Biochemist: The target is the protein component of ribonuclease P from an unclassified Candidatus Gracilibacteria bacterium, and the design is a 63-residue minibinder.

Target: MLKKKFRLREREVKRVLQKGEPFFSYDVVLNTKRNNFNYNRFAIVISSKSVYSNVERNFFRRRFYDFISKSEIQKKGNDFVFVVKTKVKLDKKNILSLKSFYKNLNFLINKI

Starting design: MREDFGEEYADAIYNLTDGMDFDPDSKDYKIFVSLVKEFAEENGDTLTPEEVVRYVYAEFLFQ

Modelled complex:
């Protein structure tokens, strides 16, 4: 589980979305922006427009933080915001939905 | 997006929403465009159309 120090807050997320550089997969967009630290920070945005249930959004956020904590990212000093596209329907009870979620995240990590 | 709102804003909206697969026929798209127009009227003197659109989109995601 990713430590809170490495998580972006809402104000910081908005700044990355406003001024960052985008990278695309089928279901997820990654926005990147240089920060002033010697470590990376992360967030995922899963809007109610994509997934209505707050419980289900939190499930995928926790899975995201776990994924990131196990990832090896060479770049340092960047803020990374992943956005699940609004058309995407995430379902914690569907193994294919989970596999697609990780596939998109892994694709984007390897692209940066 | 119509001539009344300006072609620069129409282009900026299209560039962002196309990359996000945002359906231009959806109710949410229409709400988003309305928010861009409102924010542009308040801040268009100091921000480029792209900056306005991205600012509104970031806020829209937390609605």

How does it sit on the target?

Structural biologist: The prediction cannot place it with any certainty. All structures and outcomes here are computed rather than measured, with each effect coming from a comparison of predicted interfaces. Every round builds on the running best, initially the starting design.

Biochemist: The first round is R54->E + F62->N, both in the binder's third helix. What happens?

Structural biologist: It ranks lower, so the starting design stays. A positive charge becomes negative, and an aromatic ring becomes a small polar amide. Neither design has a reliable placement, so contacts cannot explain the result.

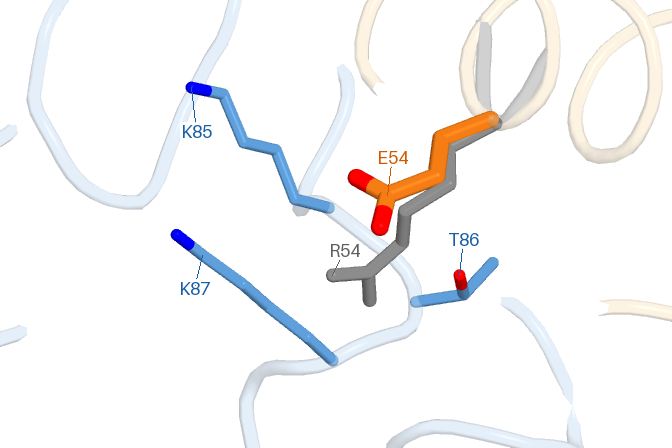
R54->E near target K85, T86 and K87, with the old binder overlaid on the new pose, the old side chain gray, the new one orange and target residues blue. Here and below, any dashes link polar atoms that lie close in one sampled model; the text counts only contacts that most of the models share.

Biochemist: What about the opposite charge reversal in that helix, E59->R?

Structural biologist: It is predicted to bind worse and is dropped. The target is rich in lysine and arginine, so trading an acid for a base may be unfavorable, but there is no dependable interface to check that against.

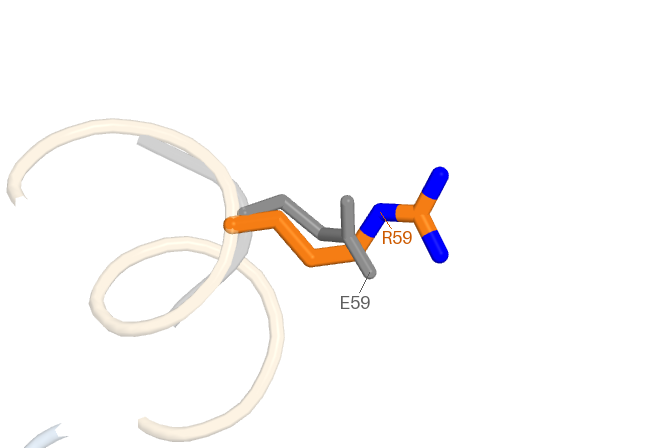
E59->R, with the old binder overlaid on the new pose and no target residue close enough to draw.

Biochemist: And F62->L, near the end of the helix?

Structural biologist: It ranks about the same, so F62 stays. Leucine keeps the position hydrophobic without the ring, and the binder's location is uncertain with either residue.

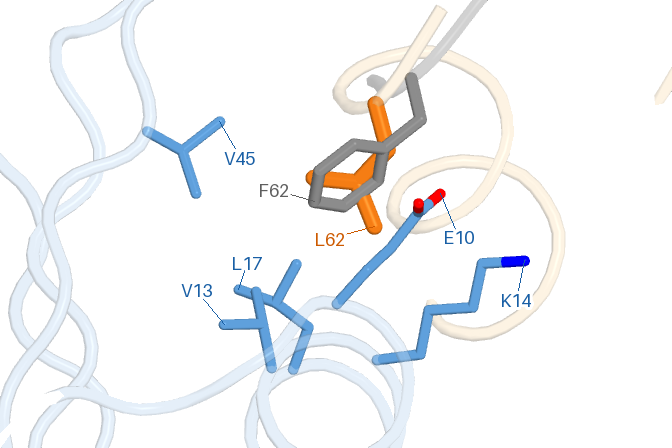
F62->L with target E10, V13, K14, L17 and V45.

Biochemist: What does Y55->K do, also in the third helix?

Structural biologist: Predicted affinity increases greatly, and this becomes the running best. With tyrosine the binder has no settled position, whereas now it docks with K55 against Q18 on a target helix. The slim, flexible lysine may fit where a rigid ring does not. It forms no salt bridge, so shape seems a likelier explanation than charge.

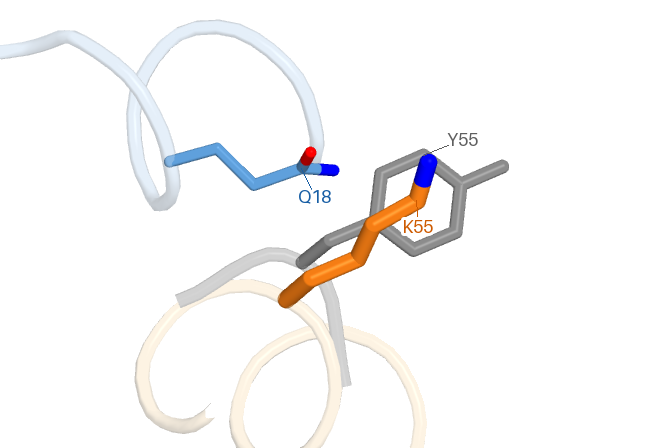
Y55->K beside target Q18.

Biochemist: With K55 in place, how does D21->L fare, in a binder loop?

Structural biologist: Computed binding goes down sharply, so D21 stays. The aspartate rests against target K85 and T86, hydrogen bonding to T86 and to the backbone of T86 and K87. Leucine's side chain cannot make such bonds, which may be why the binder no longer docks convincingly.

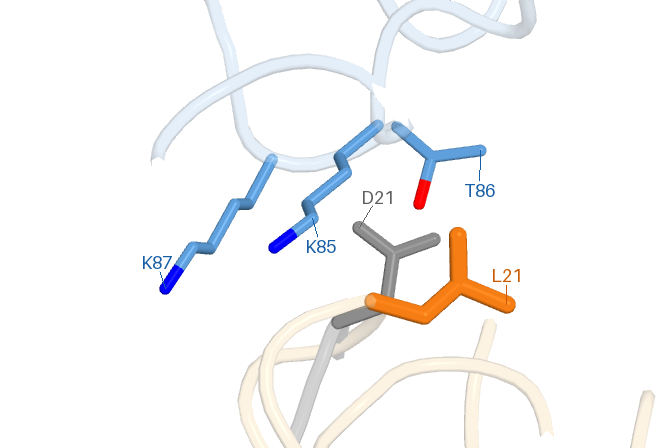
D21->L with target K85, T86 and K87.

Biochemist: And D21->G at the same position?

Structural biologist: It ranks far lower and is set aside. Glycine removes the side chain that bonds to the target loop, and the placement becomes uncertain. Since both leucine and glycine fare badly, I infer that this version of the binder depends on the aspartate's polar contacts, and that bulk alone is not the problem.

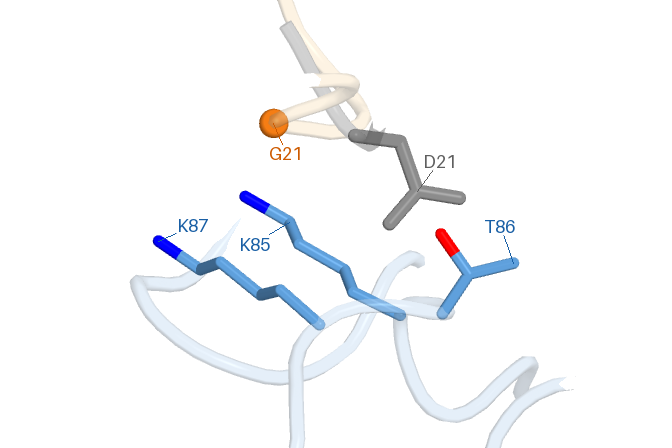
D21->G with target K85, T86 and K87.

Biochemist: Back in the third helix, what comes of E59->D + F60->E?

Structural biologist: The pair is expected to hurt badly and is not kept. In the running best, E59 forms a salt bridge with target K14, while F60 lies against target K49 and hydrogen bonds to it through its own backbone. The variant has no clear binding mode. Aspartate may be too short for the bridge, and glutamate lacks the ring's packing surface, but this round cannot separate those effects.

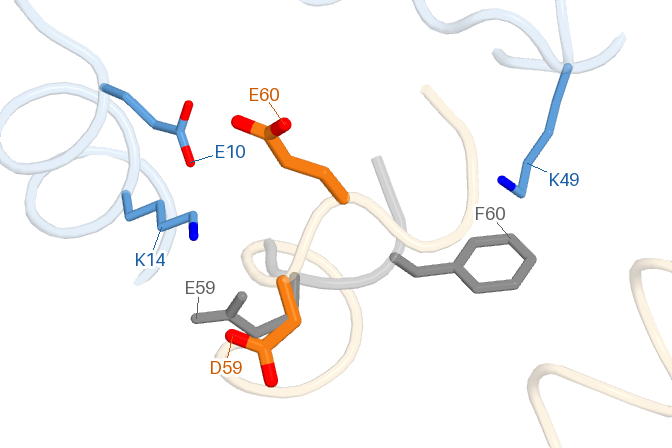
E59->D + F60->E, with the variant overlaid on the earlier pose near target E10, K14 and K49.

Biochemist: What about F60->Q alone?

Structural biologist: Predicted affinity decreases steeply, so F60 stays. Glutamine is neutral, yet the docking again becomes unreliable. Its backbone could in principle make the same hydrogen bond, so the likely loss is the ring, which offers a broad surface for the hydrocarbon stretch of target K49.

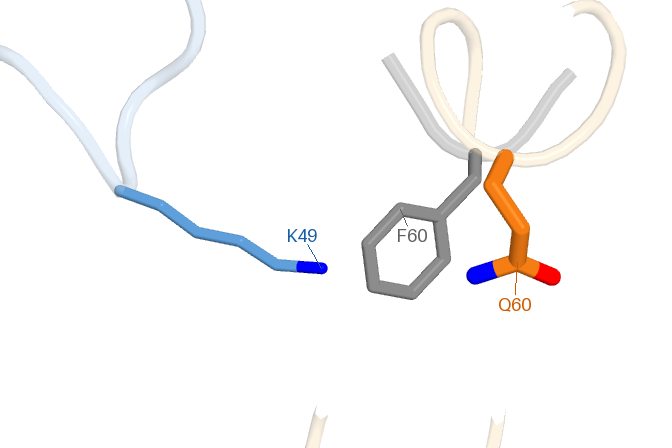
F60->Q beside target K49.

Biochemist: How does R54->E + Q63->K do, pairing the third helix with the binder's C-terminal residue?

Structural biologist: It is predicted to bind far worse and is discarded. Binder R54 leans on target Q18 and hydrogen bonds to the backbone of target L17, Q18 and G20, whereas Q63 only grazes target S48 and K49. The variant cannot be placed reliably. I suspect position 54, because arginine can donate hydrogen bonds to the carbonyls exposed at a helix end and glutamate cannot, but neither change is isolated.

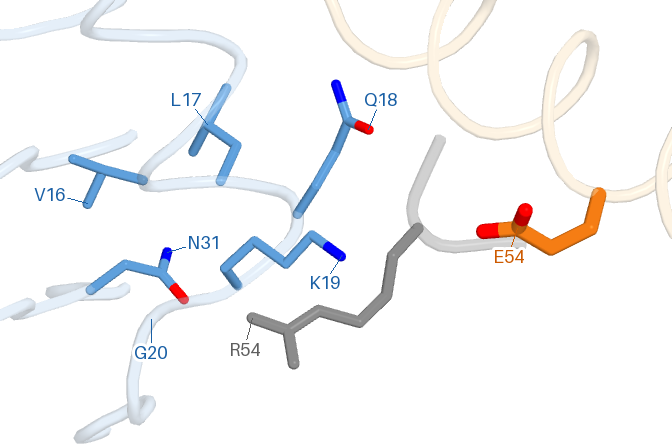
R54->E, with the variant overlaid on the earlier pose near target V16, L17, Q18, K19, G20 and N31.

Biochemist: And K55->M + A58->L, about a helical turn apart?

Structural biologist: Computed binding goes down a long way, so neither is kept. K55 contacts target Q18, and A58 nestles against target K14 and L17. With methionine and leucine, no trustworthy arrangement remains. Alanine lets helices approach closely, so leucine might push them apart, though losing the lysine could also matter.

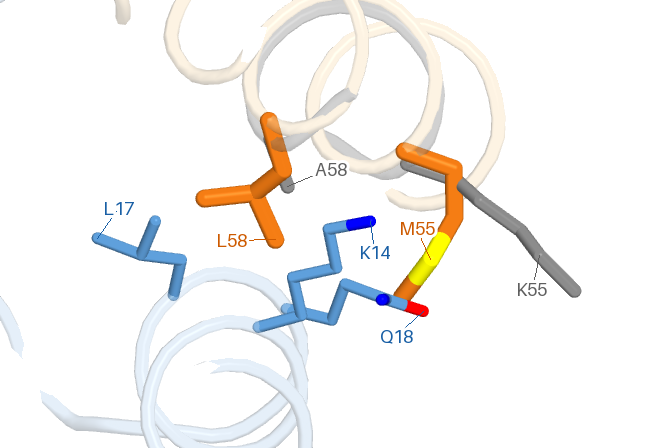
K55->M + A58->L, with the variant overlaid on the earlier pose near target K14, L17 and Q18.

Biochemist: What does Q63->I do at the C terminus?

Structural biologist: It ranks far lower, and Q63 stays. Local contacts hardly explain this, since glutamine brushes target S48 and K49 and isoleucine still brushes K49. Farther away, binder T17 loses its packing against target V29 and K85 and its backbone hydrogen bond to K85, while binder D21 gains contact with target K87. The change may shift how the whole binder sits.

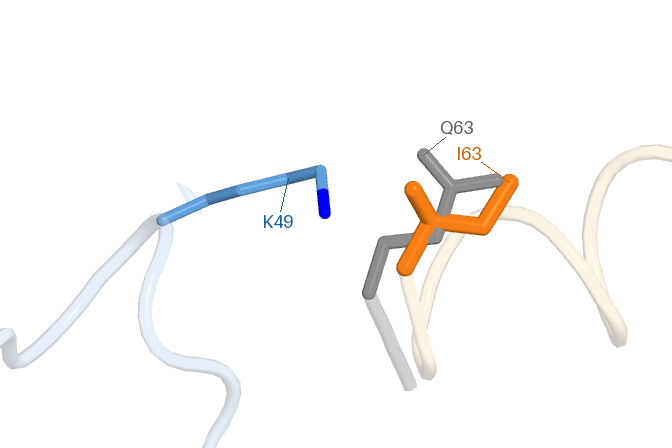
Q63->I beside target K49.

Biochemist: Moving to the binder's first helix, what about M20->Y?

Structural biologist: It is expected to help, and Y20 joins K55 in the running best. A flexible side chain becomes an aromatic ring with a hydroxyl, but both make only glancing contact with target K87. The contacts leave this gain unexplained.

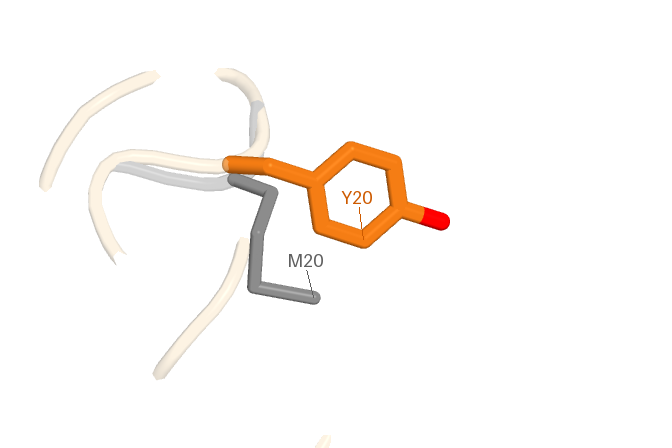
M20->Y, with no target residue close enough to draw.

Biochemist: How does D21->G + F22->I fare in the adjoining loop?

Structural biologist: It is predicted to bind better, and both changes carry forward. The aspartate's contacts with target K85, T86 and K87 give way to a main-chain hydrogen bond between G21 and target K87. I22, like the phenylalanine before it, only skims target T86. Binder T17 lets go of target V29 and K85, while Y20 now settles against target V29 and V83 and hydrogen bonds to target N31.

Glycine alone ranks far lower in the earlier design with M20 and F22, so context matters. Its flexibility may let the tyrosine reach a site that compensates for the lost aspartate, but I22 could contribute too.

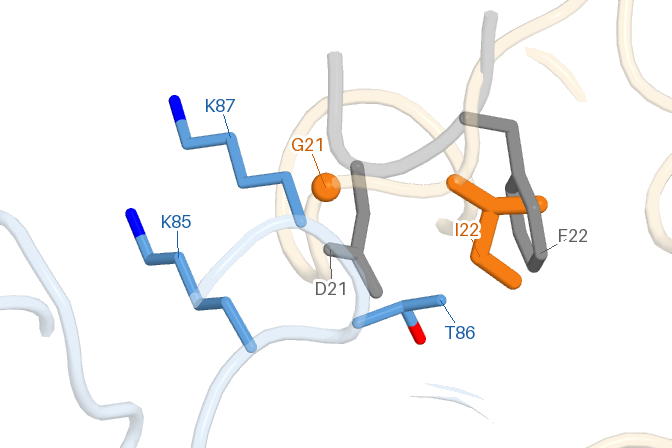
D21->G + F22->I with target K85, T86 and K87.

Biochemist: On that design, what happens with E59->W in the third helix?

Structural biologist: Predicted affinity decreases sharply, so E59 stays. Glutamate both lies against target K14 and pairs with its charge, whereas the tryptophan variant has no well-defined position. Arginine also ranks lower here, as does aspartate in a paired change, which suggests a preference for an acid with glutamate's reach.

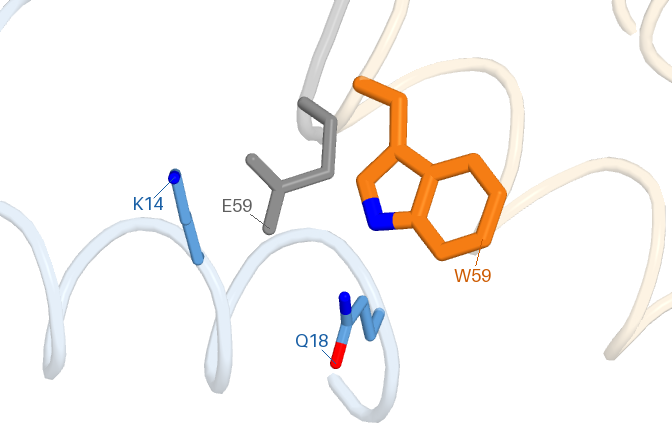
E59->W with target K14 and Q18.

Biochemist: What about Y20->Q + G21->D, where the first helix meets the loop?

Structural biologist: The pair ranks far lower and is dropped. In the running best, Y20 engages target V29, V83 and N31, and the backbones of Y20 and G21 bond to those of target T86 and K87, respectively. The variant's docking is uncertain. Glutamine can hydrogen bond but probably covers the valines poorly, and aspartate may restrict the loop. Either could be responsible.

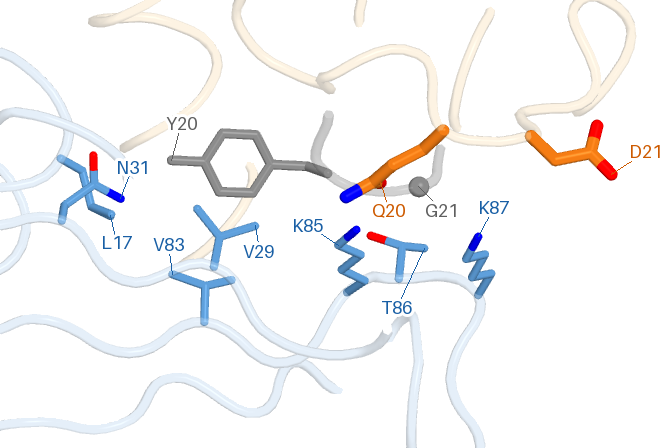
Y20->Q + G21->D, with the variant overlaid on the earlier pose near target L17, V29, N31, V83, K85, T86 and K87.

Biochemist: And Y20->I, leaving G21 as it is?

Structural biologist: It is predicted to bind much worse, so Y20 stays. This isolates the tyrosine, and without it the binder has no secure placement. Being hydrophobic is apparently not enough, as isoleucine is shorter, branches close to the backbone and has no hydroxyl to offer target N31.

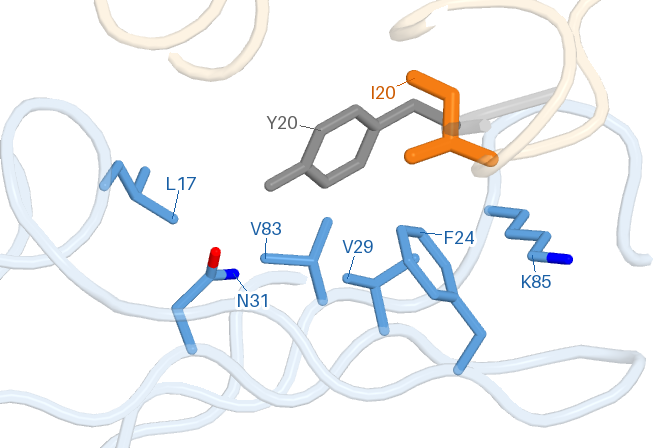
Y20->I with target L17, F24, V29, N31, V83 and K85.

Biochemist: What does F60->W do in the third helix?

Structural biologist: Computed binding goes up, making this the running best. Tryptophan keeps the packing against target K49 and regains the backbone hydrogen bond to it, which F60 makes in an earlier design but lacks by this stage. Binder F62 also gains contact with target V45. Given the results with glutamine and glutamate, a broad aromatic face seems to suit this lysine.

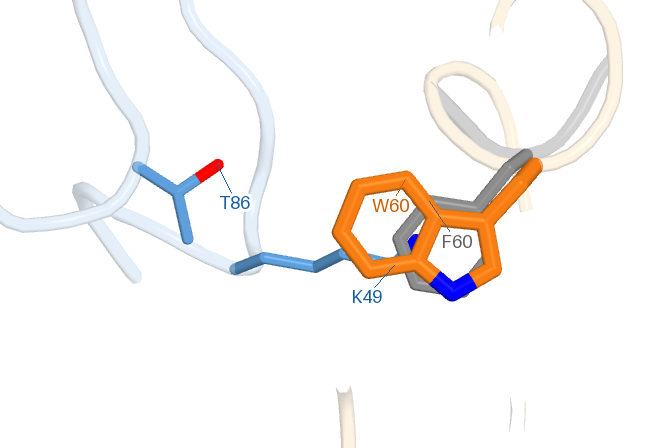
F60->W with target K49 and T86.

Biochemist: Which design is best overall, then?

Structural biologist: The one carrying M20->Y + D21->G + F22->I + Y55->K + F60->W. It ranks far higher than the start, and its interface is predicted with confidence.

Final design: MREDFGEEYADAIYNLTDGYGIDPDSKDYKIFVSLVKEFAEENGDTLTPEEVVRKVYAEWLFQ

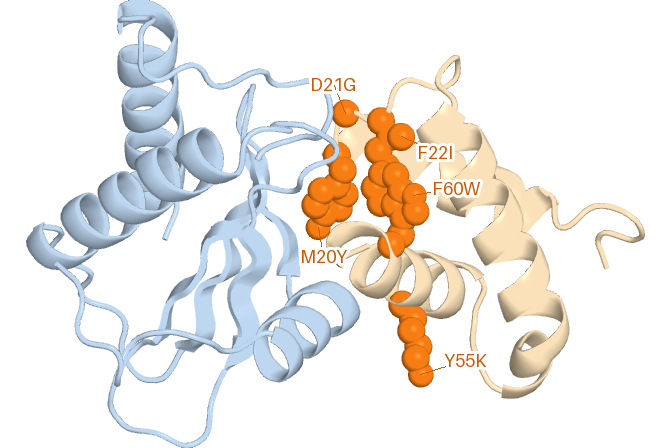
The whole final complex, with the target pale blue, the binder pale orange and the side chains that differ from the start as orange spheres.

Biochemist: So what does this target want from a binder?

Structural biologist: The predictions favor a helix fitted closely against the target helix bearing K14, L17 and Q18. On the binder, that means arginine at 54 to hydrogen bond with the target backbone and N31, lysine rather than tyrosine at 55 beside target Q18, and glutamate at 59 to pair with target K14. Position 58 probably needs to stay small. Hydrophobic side chains extend this face, with binder L61 against target V45, S47 and V83, and binder F62 against target E10, V13, K14 and V45, though neither is varied in a confidently docked design.

At target K49, they favor a large aromatic residue at binder position 60, with tryptophan the best of those tried and binder D28 and Q63 contacting the same lysine. At target V29, V83 and N31, they favor tyrosine at binder position 20, which combines packing with hydrogen bonding. Alongside it, G21 and I22 are favored as a pair, with the binder's backbone bonding to the target loop at T86 and K87.

The predictions argue against replacing Y20 once it is seated, giving up the glutamate at 59, putting a polar, nonaromatic residue at 60 or placing isoleucine at 63. They also disfavor removing D21 while its neighbors are still M20 and F22. An acid at 54 and extra bulk at 58 look worth avoiding too, though that evidence comes only from paired changes.